Mutating a minibinder against the streptococcal ribosomal processing cysteine protease Prp

Target sequence: MIKATISKLSNGDPVNIKIMGHAASGEYGHDVMCAAVSTLSVNLINSLEHLAAYIPKYRINDITGGEMIIDFSNLDTTPNKEIIQLLFESFLLGMTKLSEDSPEYVKTSVMTN

Starting binder, the first baseline: MKKLSRKEAIEEFIRELLKAAQSNPEDFISGKGIGKEAAEFQKTMSKEELIEINLLLVEIAKEELKKS

Backbone model:
Amino acid sequence: MIKATISKLSNGDPVNIKIMGHAASGEYGHDVMCAAVSTLSVNLINSLEHLAAYIPKYRINDITGGEMIIDFSNLDTTPNKEIIQLLFESFLLGMTKLSEDSPEYVKTSVMTN
Amino acid sequence: MKKLSRKEAIEEFIRELLKAAQSNPEDFISGKGIGKEAAEFQKTMSKEELIEINLLLVEIAKEELKKS
């Protein structure tokens, strides 16, 4: 099961994104969902850099167990918060939709504060 | 086919990303699989398209899941 914990402030600013269990397993359904989650994550990182001129801190921890962390602690270094919040909310919407449609493969938890 | 509609081009872009993520997930996640051309294509997207791309990706992934 892929587990995503997405943290944001009450004002809508992203704090961090932690995704676990997204490494390839050989099971077709799990691997399809892993590819989807990876693509959502990379689209977010790529669009933050190229469209908002913002590079979050991110780390990939383990190939087989899969841990990815996207850290927004440097968010206050940029004036482009409006587009960043838009891209983040689009990511959140995509992750929420995946977990609603495929709960056996993806669980998304959103934490505010 | 030389020219795709805007929607078809976005869907093809999504399918190429999903294929890259499945084929070499380590390279894809590290950013090697995205490439400059993918970044340039995203720069041409409107705000509406930037919101829609993730929803289209979810729908395409759901379609792929049903094929098995």

All structures and binding changes here are computed predictions, not measurements.

1. Problem: Binder Leu17 touches target Thr39, Leu50 touches target Leu51, and Glu59 has no steady partner. Is L17F + L50A + E59D predicted to be affinity-enhancing, affinity-reducing or neutral? Solution: Neutral, so the baseline stays. Phe17 keeps Thr39, while Ala50 only grazes target Ser47, Leu51 and Leu87, suggesting that leucine at 50 is dispensable.

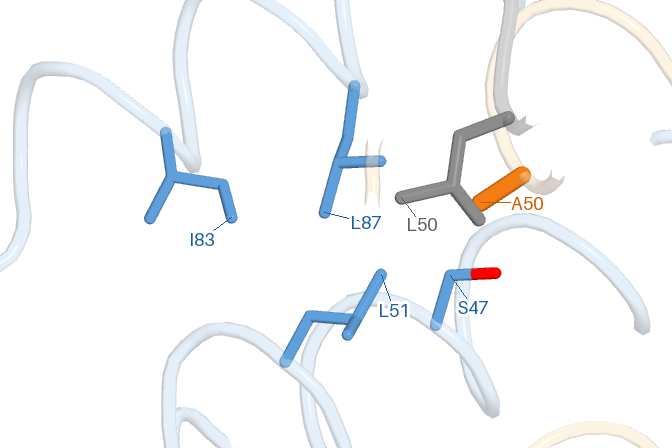
L50A near target Ser47, Leu51 and Leu87, with the old side chain gray, the new one orange and target residues blue. In every panel, a dashed line is a polar contact in that particular model; the description keeps to bonds found in a majority of the models.

2. Problem: Binder Glu26 has no steady partner, and Ile34 rests against target Val42. Is predicted binding better after E26Q + I34V, or not? Solution: Not better; about the same. Gln26 brushes target Asp62 and the shorter Val34 loses Val42, apparently a minor contact.

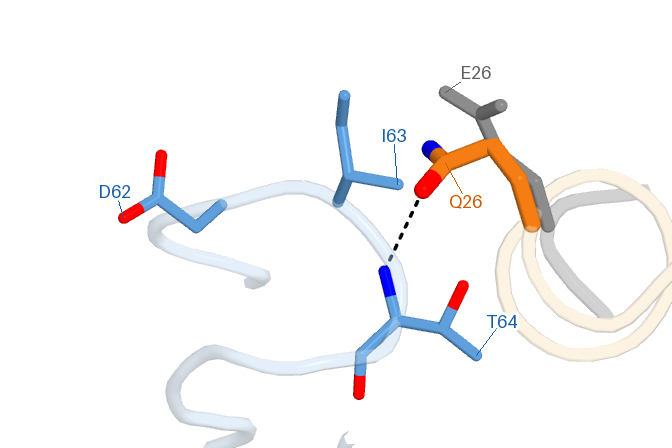
E26Q near target Asp62, Ile63 and Thr64.

3. Problem: Binder Ile29 touches target His22, Ser38, Ile60 and Met68; Gln42 hydrogen-bonds to target Asn46; Val58 meets target Gly94, Lys97 and Leu98. Could you tell me whether I29S + Q42F + V58I improves predicted affinity? Solution: No, it drops sharply. The model cannot place this mutant reliably, so no single mutation can be blamed.

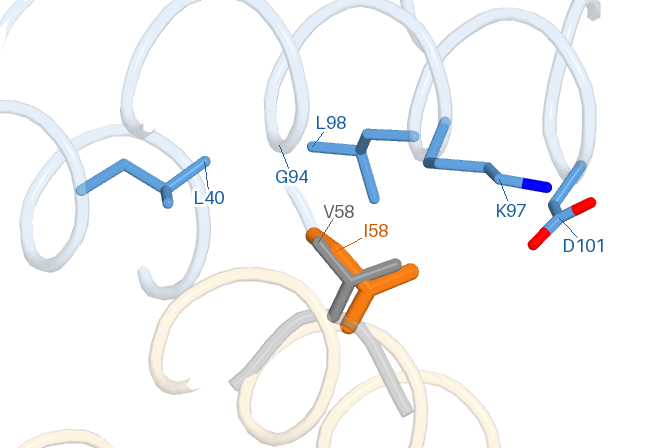
V58I near target Gly94, Lys97 and Leu98.

4. Problem: Binder Gln22 touches target Ala35, Lys43 touches target His50, and Ala61 grazes target Val32, Met33 and Ala36. Following Q22E + K43I + A61G, how does predicted binding compare with the baseline? Solution: It is far worse, with no trustworthy pose. Glycine may weaken the helix, but the cause is unresolved.

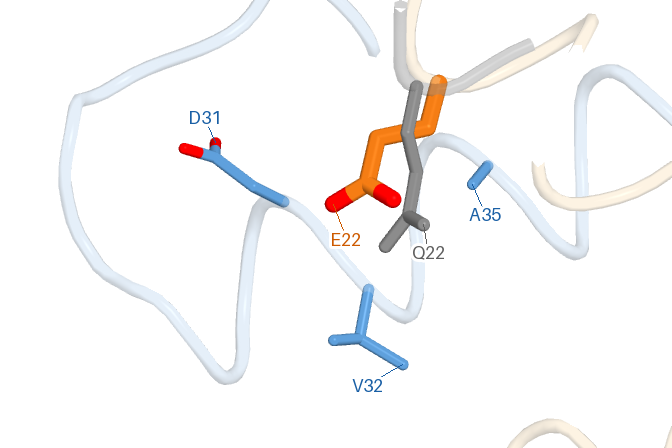
Q22E near target Asp31, Val32 and Ala35.

5. Problem: Binder Val58 sits against target Gly94, Lys97 and Leu98, and Ser68 against target Tyr28. How would you classify the predicted effect of V58L + S68Y? Solution: Affinity-reducing. Leu58 adds target Leu40, but Tyr68 finds no steady partner and binder Leu65 loses target Tyr105. Extra bulk may unsettle this end of the helix.

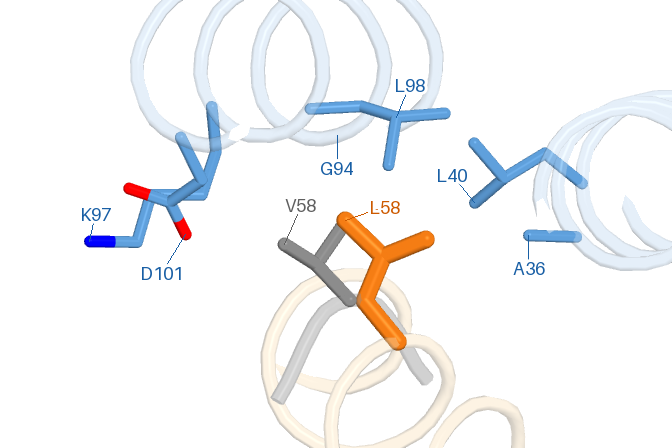
V58L near target Leu40, Gly94, Lys97 and Leu98.

6. Problem: Binder Ile29 touches target His22, Ser38, Ile60 and Met68; Lys43 meets target His50; Leu55 meets target Leu93. Is modelled binding better after I29V + K43Y + L55N? Solution: No, it is worse. Val29 keeps only Ile60, Tyr43 adds a backbone hydrogen bond with His50, and Asn55 trades Leu93 for a hydrogen bond to target Lys97. The new bonds may not repay the lost nonpolar packing.

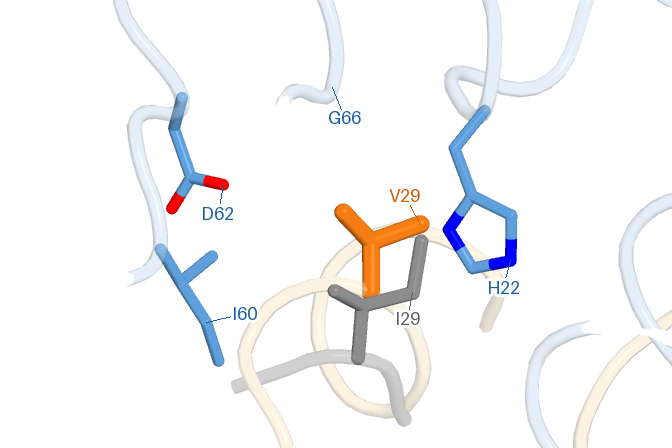
I29V near target His22 and Ile60, with the old binder laid onto the new pose.

7. Problem: Binder Asn54 lies against target Leu40 and hydrogen-bonds to target Ser90. Would you say that N54L improves predicted affinity? Solution: No, it falls steeply, and no reliable pose emerges. Leucine is similar in size, but its side chain cannot hydrogen-bond, so a precisely placed polar group probably matters here.

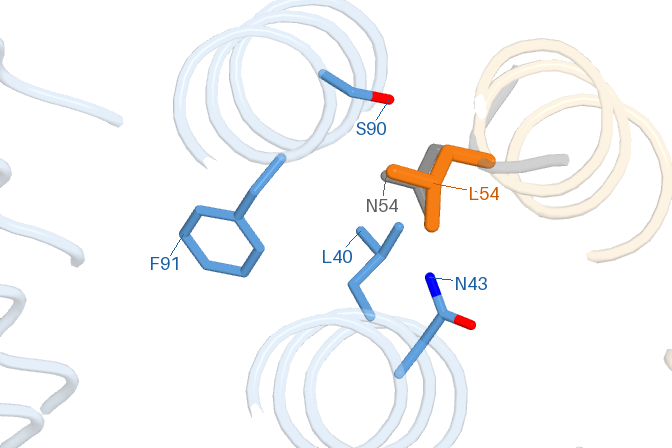
N54L near target Leu40, Asn43, Ser90 and Phe91.

8. Problem: Binder Leu18 covers target Ala35 and Ala36, and Leu57 covers target Ala36, Thr39 and Leu40. Following L18D + L57F, how does predicted binding compare with the baseline? Solution: It is comparable. Asp18 hydrogen-bonds to Thr39, while Phe57 exchanges Ala36 for target Asn43. Binder Phe28 loses target Ser38 and Thr39, so gains and losses may cancel.

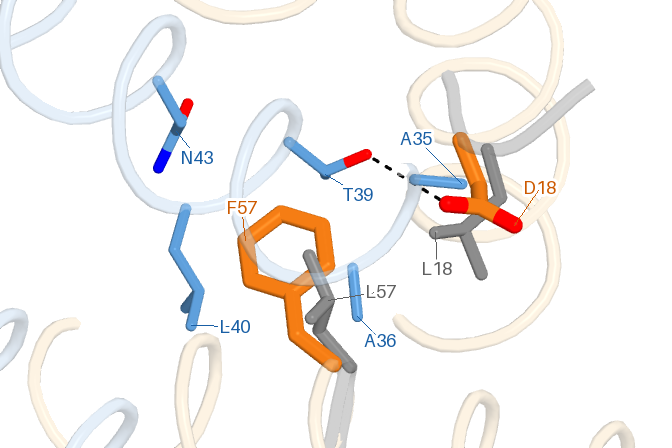
L57F and L18D near target Ala35, Ala36, Thr39, Leu40 and Asn43.

9. Problem: Binder Glu26, Ala38 and Glu59 make no lasting target contact. Is E26S + A38R + E59V expected to enhance affinity, reduce it or be neutral? Solution: Neutral. Ser26 hydrogen-bonds to target Asp62, while Arg38 and Val59 remain unpaired. An exposed hydrogen bond competes with water and may add little.

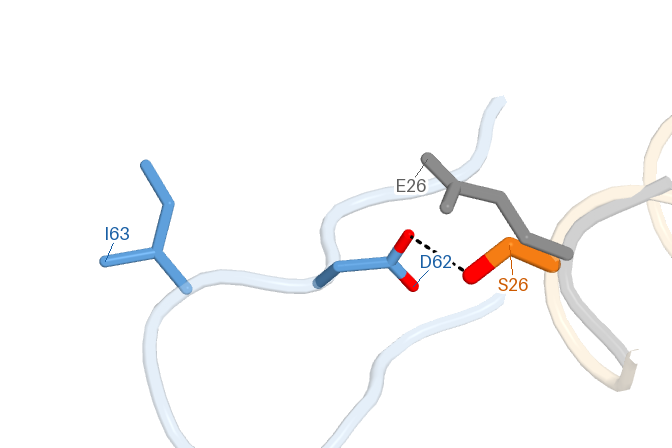
E26S near target Asp62 and Ile63.

10. Problem: Binder Leu18 still covers target Ala35 and Ala36. Is predicted binding better after L18N, or not? Solution: Better, yes, and this mutant becomes the baseline. Asn18 hydrogen-bonds to target Thr39, binder Ala21 shifts onto Thr39, and binder Leu17 reaches target Asn43. The helix may be seated better. Asp18 made the same bond without a gain, but it was charged and came with L57F.

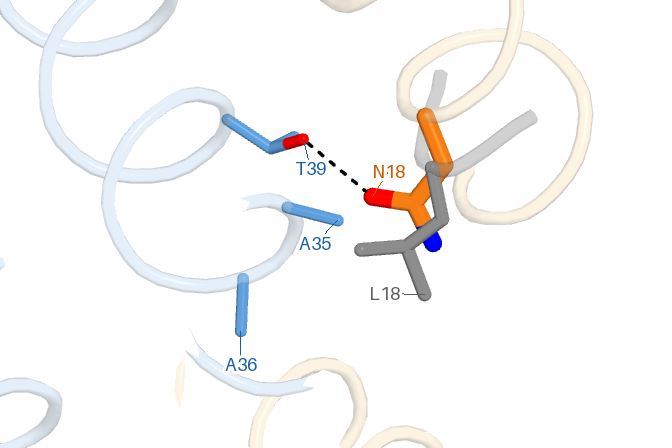
L18N near target Ala35, Ala36 and Thr39.

11. Problem: Binder Asn18 hydrogen-bonds to target Thr39, which binder Ala21 also touches. Could you tell me whether N18L + A21V improves predicted affinity? Solution: Yes, it improves, and both mutations are kept. Leu18 leans on Thr39, and Val21 spans target Ser38, Thr39 and Val42. This mutant differs from the start only by A21V, so valine earns the gain over the start, probably by filling space that alanine leaves empty.

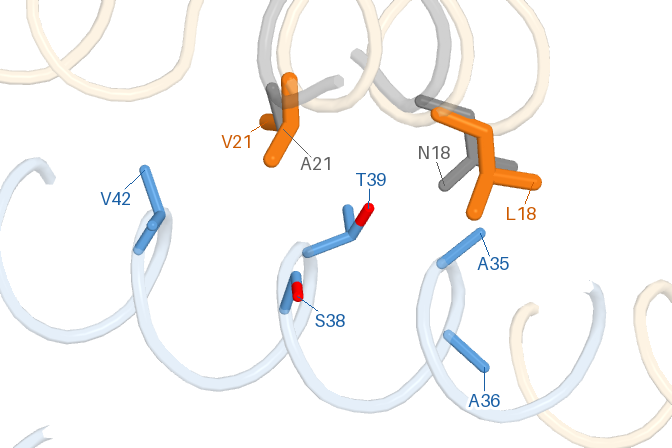
A21V and N18L near target Ala35, Ser38, Thr39 and Val42.

12. Problem: Binder Ile51 touches target Leu86, Asn54 touches target Leu40, and both hydrogen-bond with target Ser90, Ile51 through a backbone bond. Following I51A + N54H, how does modelled binding compare with the baseline? Solution: It is far worse. Ala51 loses Leu86, although His54 bonds to Ser90 and target Asn43 and reaches target Phe91. Lost packing or a crowded ring could be responsible; hydrogen bonding at 54 does not seem sufficient.

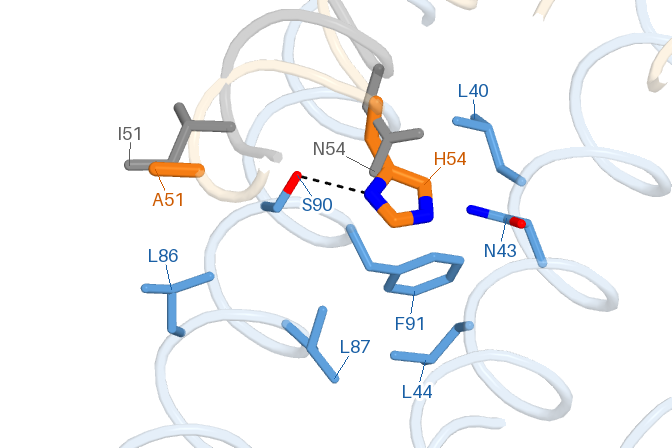
N54H and I51A near target Leu40, Asn43, Leu86, Ser90 and Phe91.

13. Problem: Binder Leu17 touches target Thr39, Gln22 touches target Ala35, and Leu50 touches target Leu51, with a backbone hydrogen bond to target Ser90. How would you classify the predicted effect of L17M + Q22D + L50Q? Solution: Affinity-enhancing, and all three enter the baseline. Met17 adds target Val42, Asp22 hydrogen-bonds to target Ser38 and the Ala35 backbone, and Gln50 spans target Ser47 and Leu51. These may suit a partly polar surface, though their contributions cannot be separated.

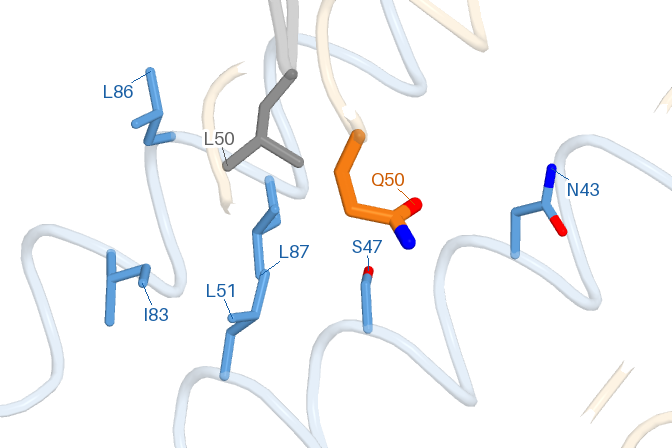
L50Q near target Asn43, Ser47 and Leu51.

14. Problem: Binder Phe13 touches target Asn43, Phe28 has a backbone hydrogen bond with target Asn46, and Lys62 forms a salt bridge with target Asp101. Is predicted binding better after F13Y + F28L + K62N? Solution: No, it is worse. Leu28 keeps its bond, but Tyr13 only skims Asn43, and Asn62 offers Asp101 an uncharged hydrogen bond. Binder Asp22 also loses its bonds. Weaker polar pairing is a plausible cause.

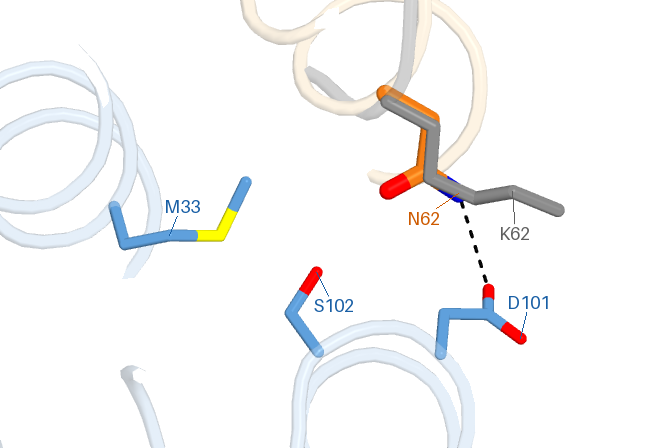
K62N near target Met33, Asp101 and Ser102.

15. Problem: Binder Phe13 meets target Asn43, Lys47 lies along target Ile83 and Leu86, and Ile51 covers target Leu86 and Ser90. Would you say that F13T + K47F + I51H improves predicted affinity? Solution: No, it drops. Phe47 adds target Leu87, but Thr13 loses contact, and His51 bonds to Ser90 while leaving Leu86. As with Ala51, losing that nonpolar contact may be costly.

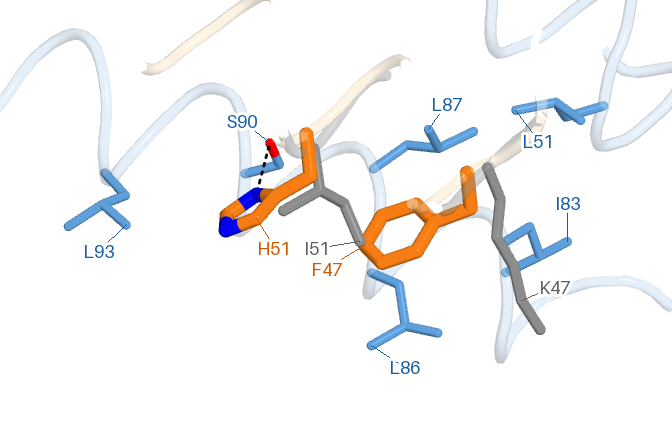
K47F and I51H near target Ile83, Leu86, Leu87 and Ser90.

16. Problem: Binder Leu65 nestles among target Gly29, Met33 and Tyr105. Following L65W, how does predicted binding compare with the baseline? Solution: It is much worse. Trp65 keeps Gly29 and gains target Val32, but loses Met33 and Tyr105. The large ring probably cannot fit where leucine sits.

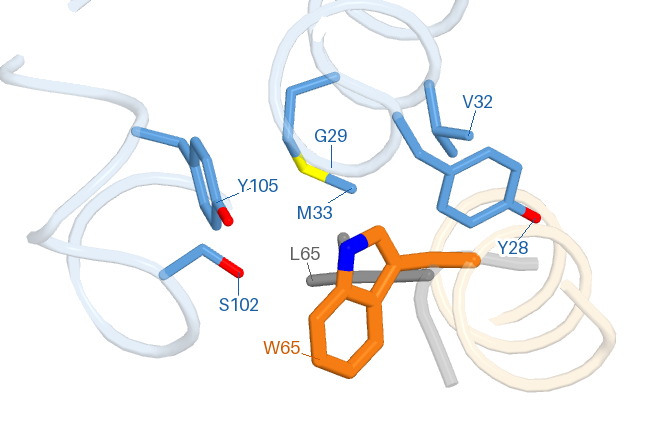
L65W near target Gly29, Val32, Met33 and Tyr105.

17. Problem: Binder Met17 touches target Thr39 and Val42, Phe28 has a backbone bond with target Asn46, and Gln42 hydrogen-bonds to target Asn43 and Asn46. Is M17L + F28Y + Q42F predicted to be enhancing, reducing or neutral for affinity? Solution: Strongly reducing. Leu17 loses Val42, Tyr28 swaps its bond for contact with Val42, and Phe42 merely rests on Asn43. Binder Asp22 loses its bonds and nears the like-charged target Asp31. Both mutants carrying Q42F fare badly, suggesting that the target asparagines need a polar partner, though neither isolates it.

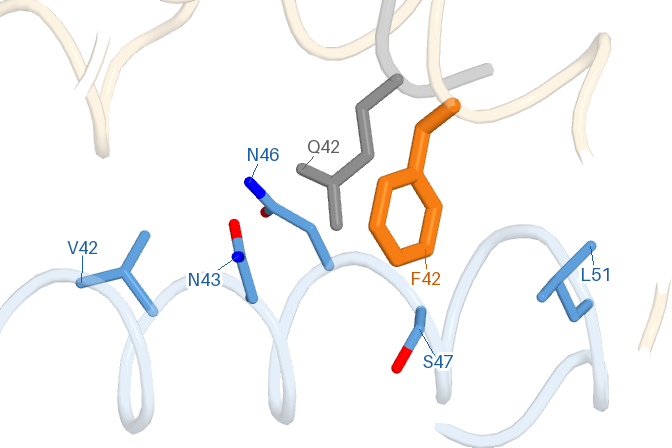
Q42F near target Val42, Asn43 and Asn46.

18. Problem: Binder Ile29 now touches target Val42, Ile45 and Tyr58; Leu55 touches target Leu93 and Lys97; Ala61 grazes target Val32, Met33, Ala36 and Leu98. Is modelled binding better after I29L + L55D + A61F, or not? Solution: No, it is far worse. Leu29 keeps the same partners, while Asp55 forms a salt bridge with Lys97 but loses Leu93. Phe61 presses on Val32, Ala36 and target Ala35, and binder Leu18 loses both alanines. Crowding and lost nonpolar contact are likely causes.

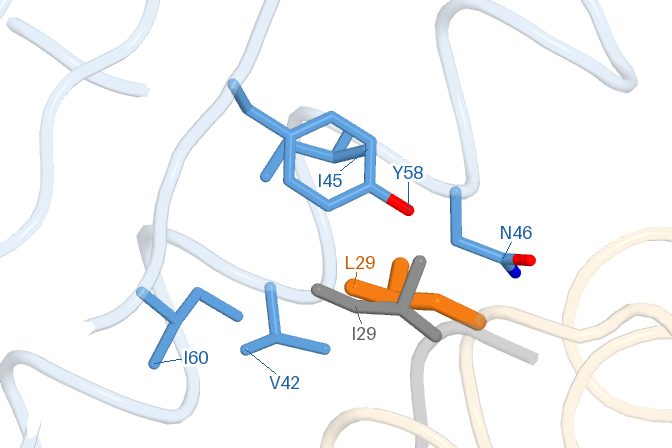
I29L near target Val42, Ile45 and Tyr58.

The best design is mutant 13, which carries L17M + A21V + Q22D + L50Q and is predicted to bind far better than the start.

Final sequence: MKKLSRKEAIEEFIREMLKAVDSNPEDFISGKGIGKEAAEFQKTMSKEEQIEINLLLVEIAKEELKKS

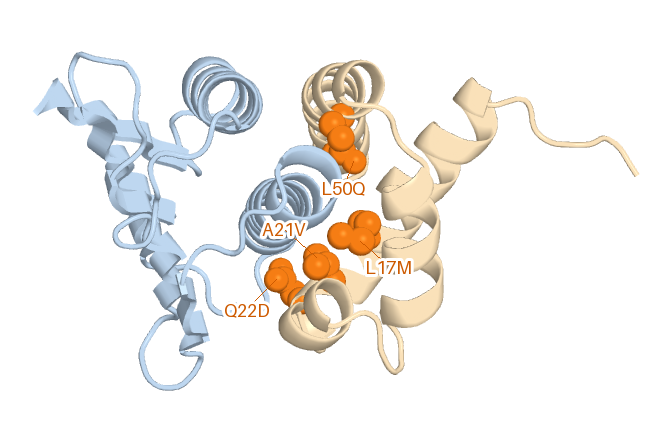
The final complex, with the target pale blue, the binder pale orange and side chains that differ from the start as orange spheres.

The predictions favor moderately sized nonpolar side chains along the target's helices: binder Met17, Leu18 and Val21 over target Ala35 to Val42, and Ile29 by target Ile45 and Tyr58. Binder Ile51, Leu55 and Val58 cover target Leu86 to Leu98, and Leu65 fits by target Met33 and Tyr105. They also favor matched polar pairs: binder Asn54 with target Ser90, Gln42 with target Asn43 and Asn46, Asp22 with target Ser38, and Lys62 with target Asp101. Binder positions 26, 34, 38 and 59 appear tolerant.

The clearest things to avoid are leucine at binder position 54 and tryptophan at 65. Combined mutants also caution against rings at 42 or 61, and against trading nonpolar packing at 51 or 55 for polar contacts.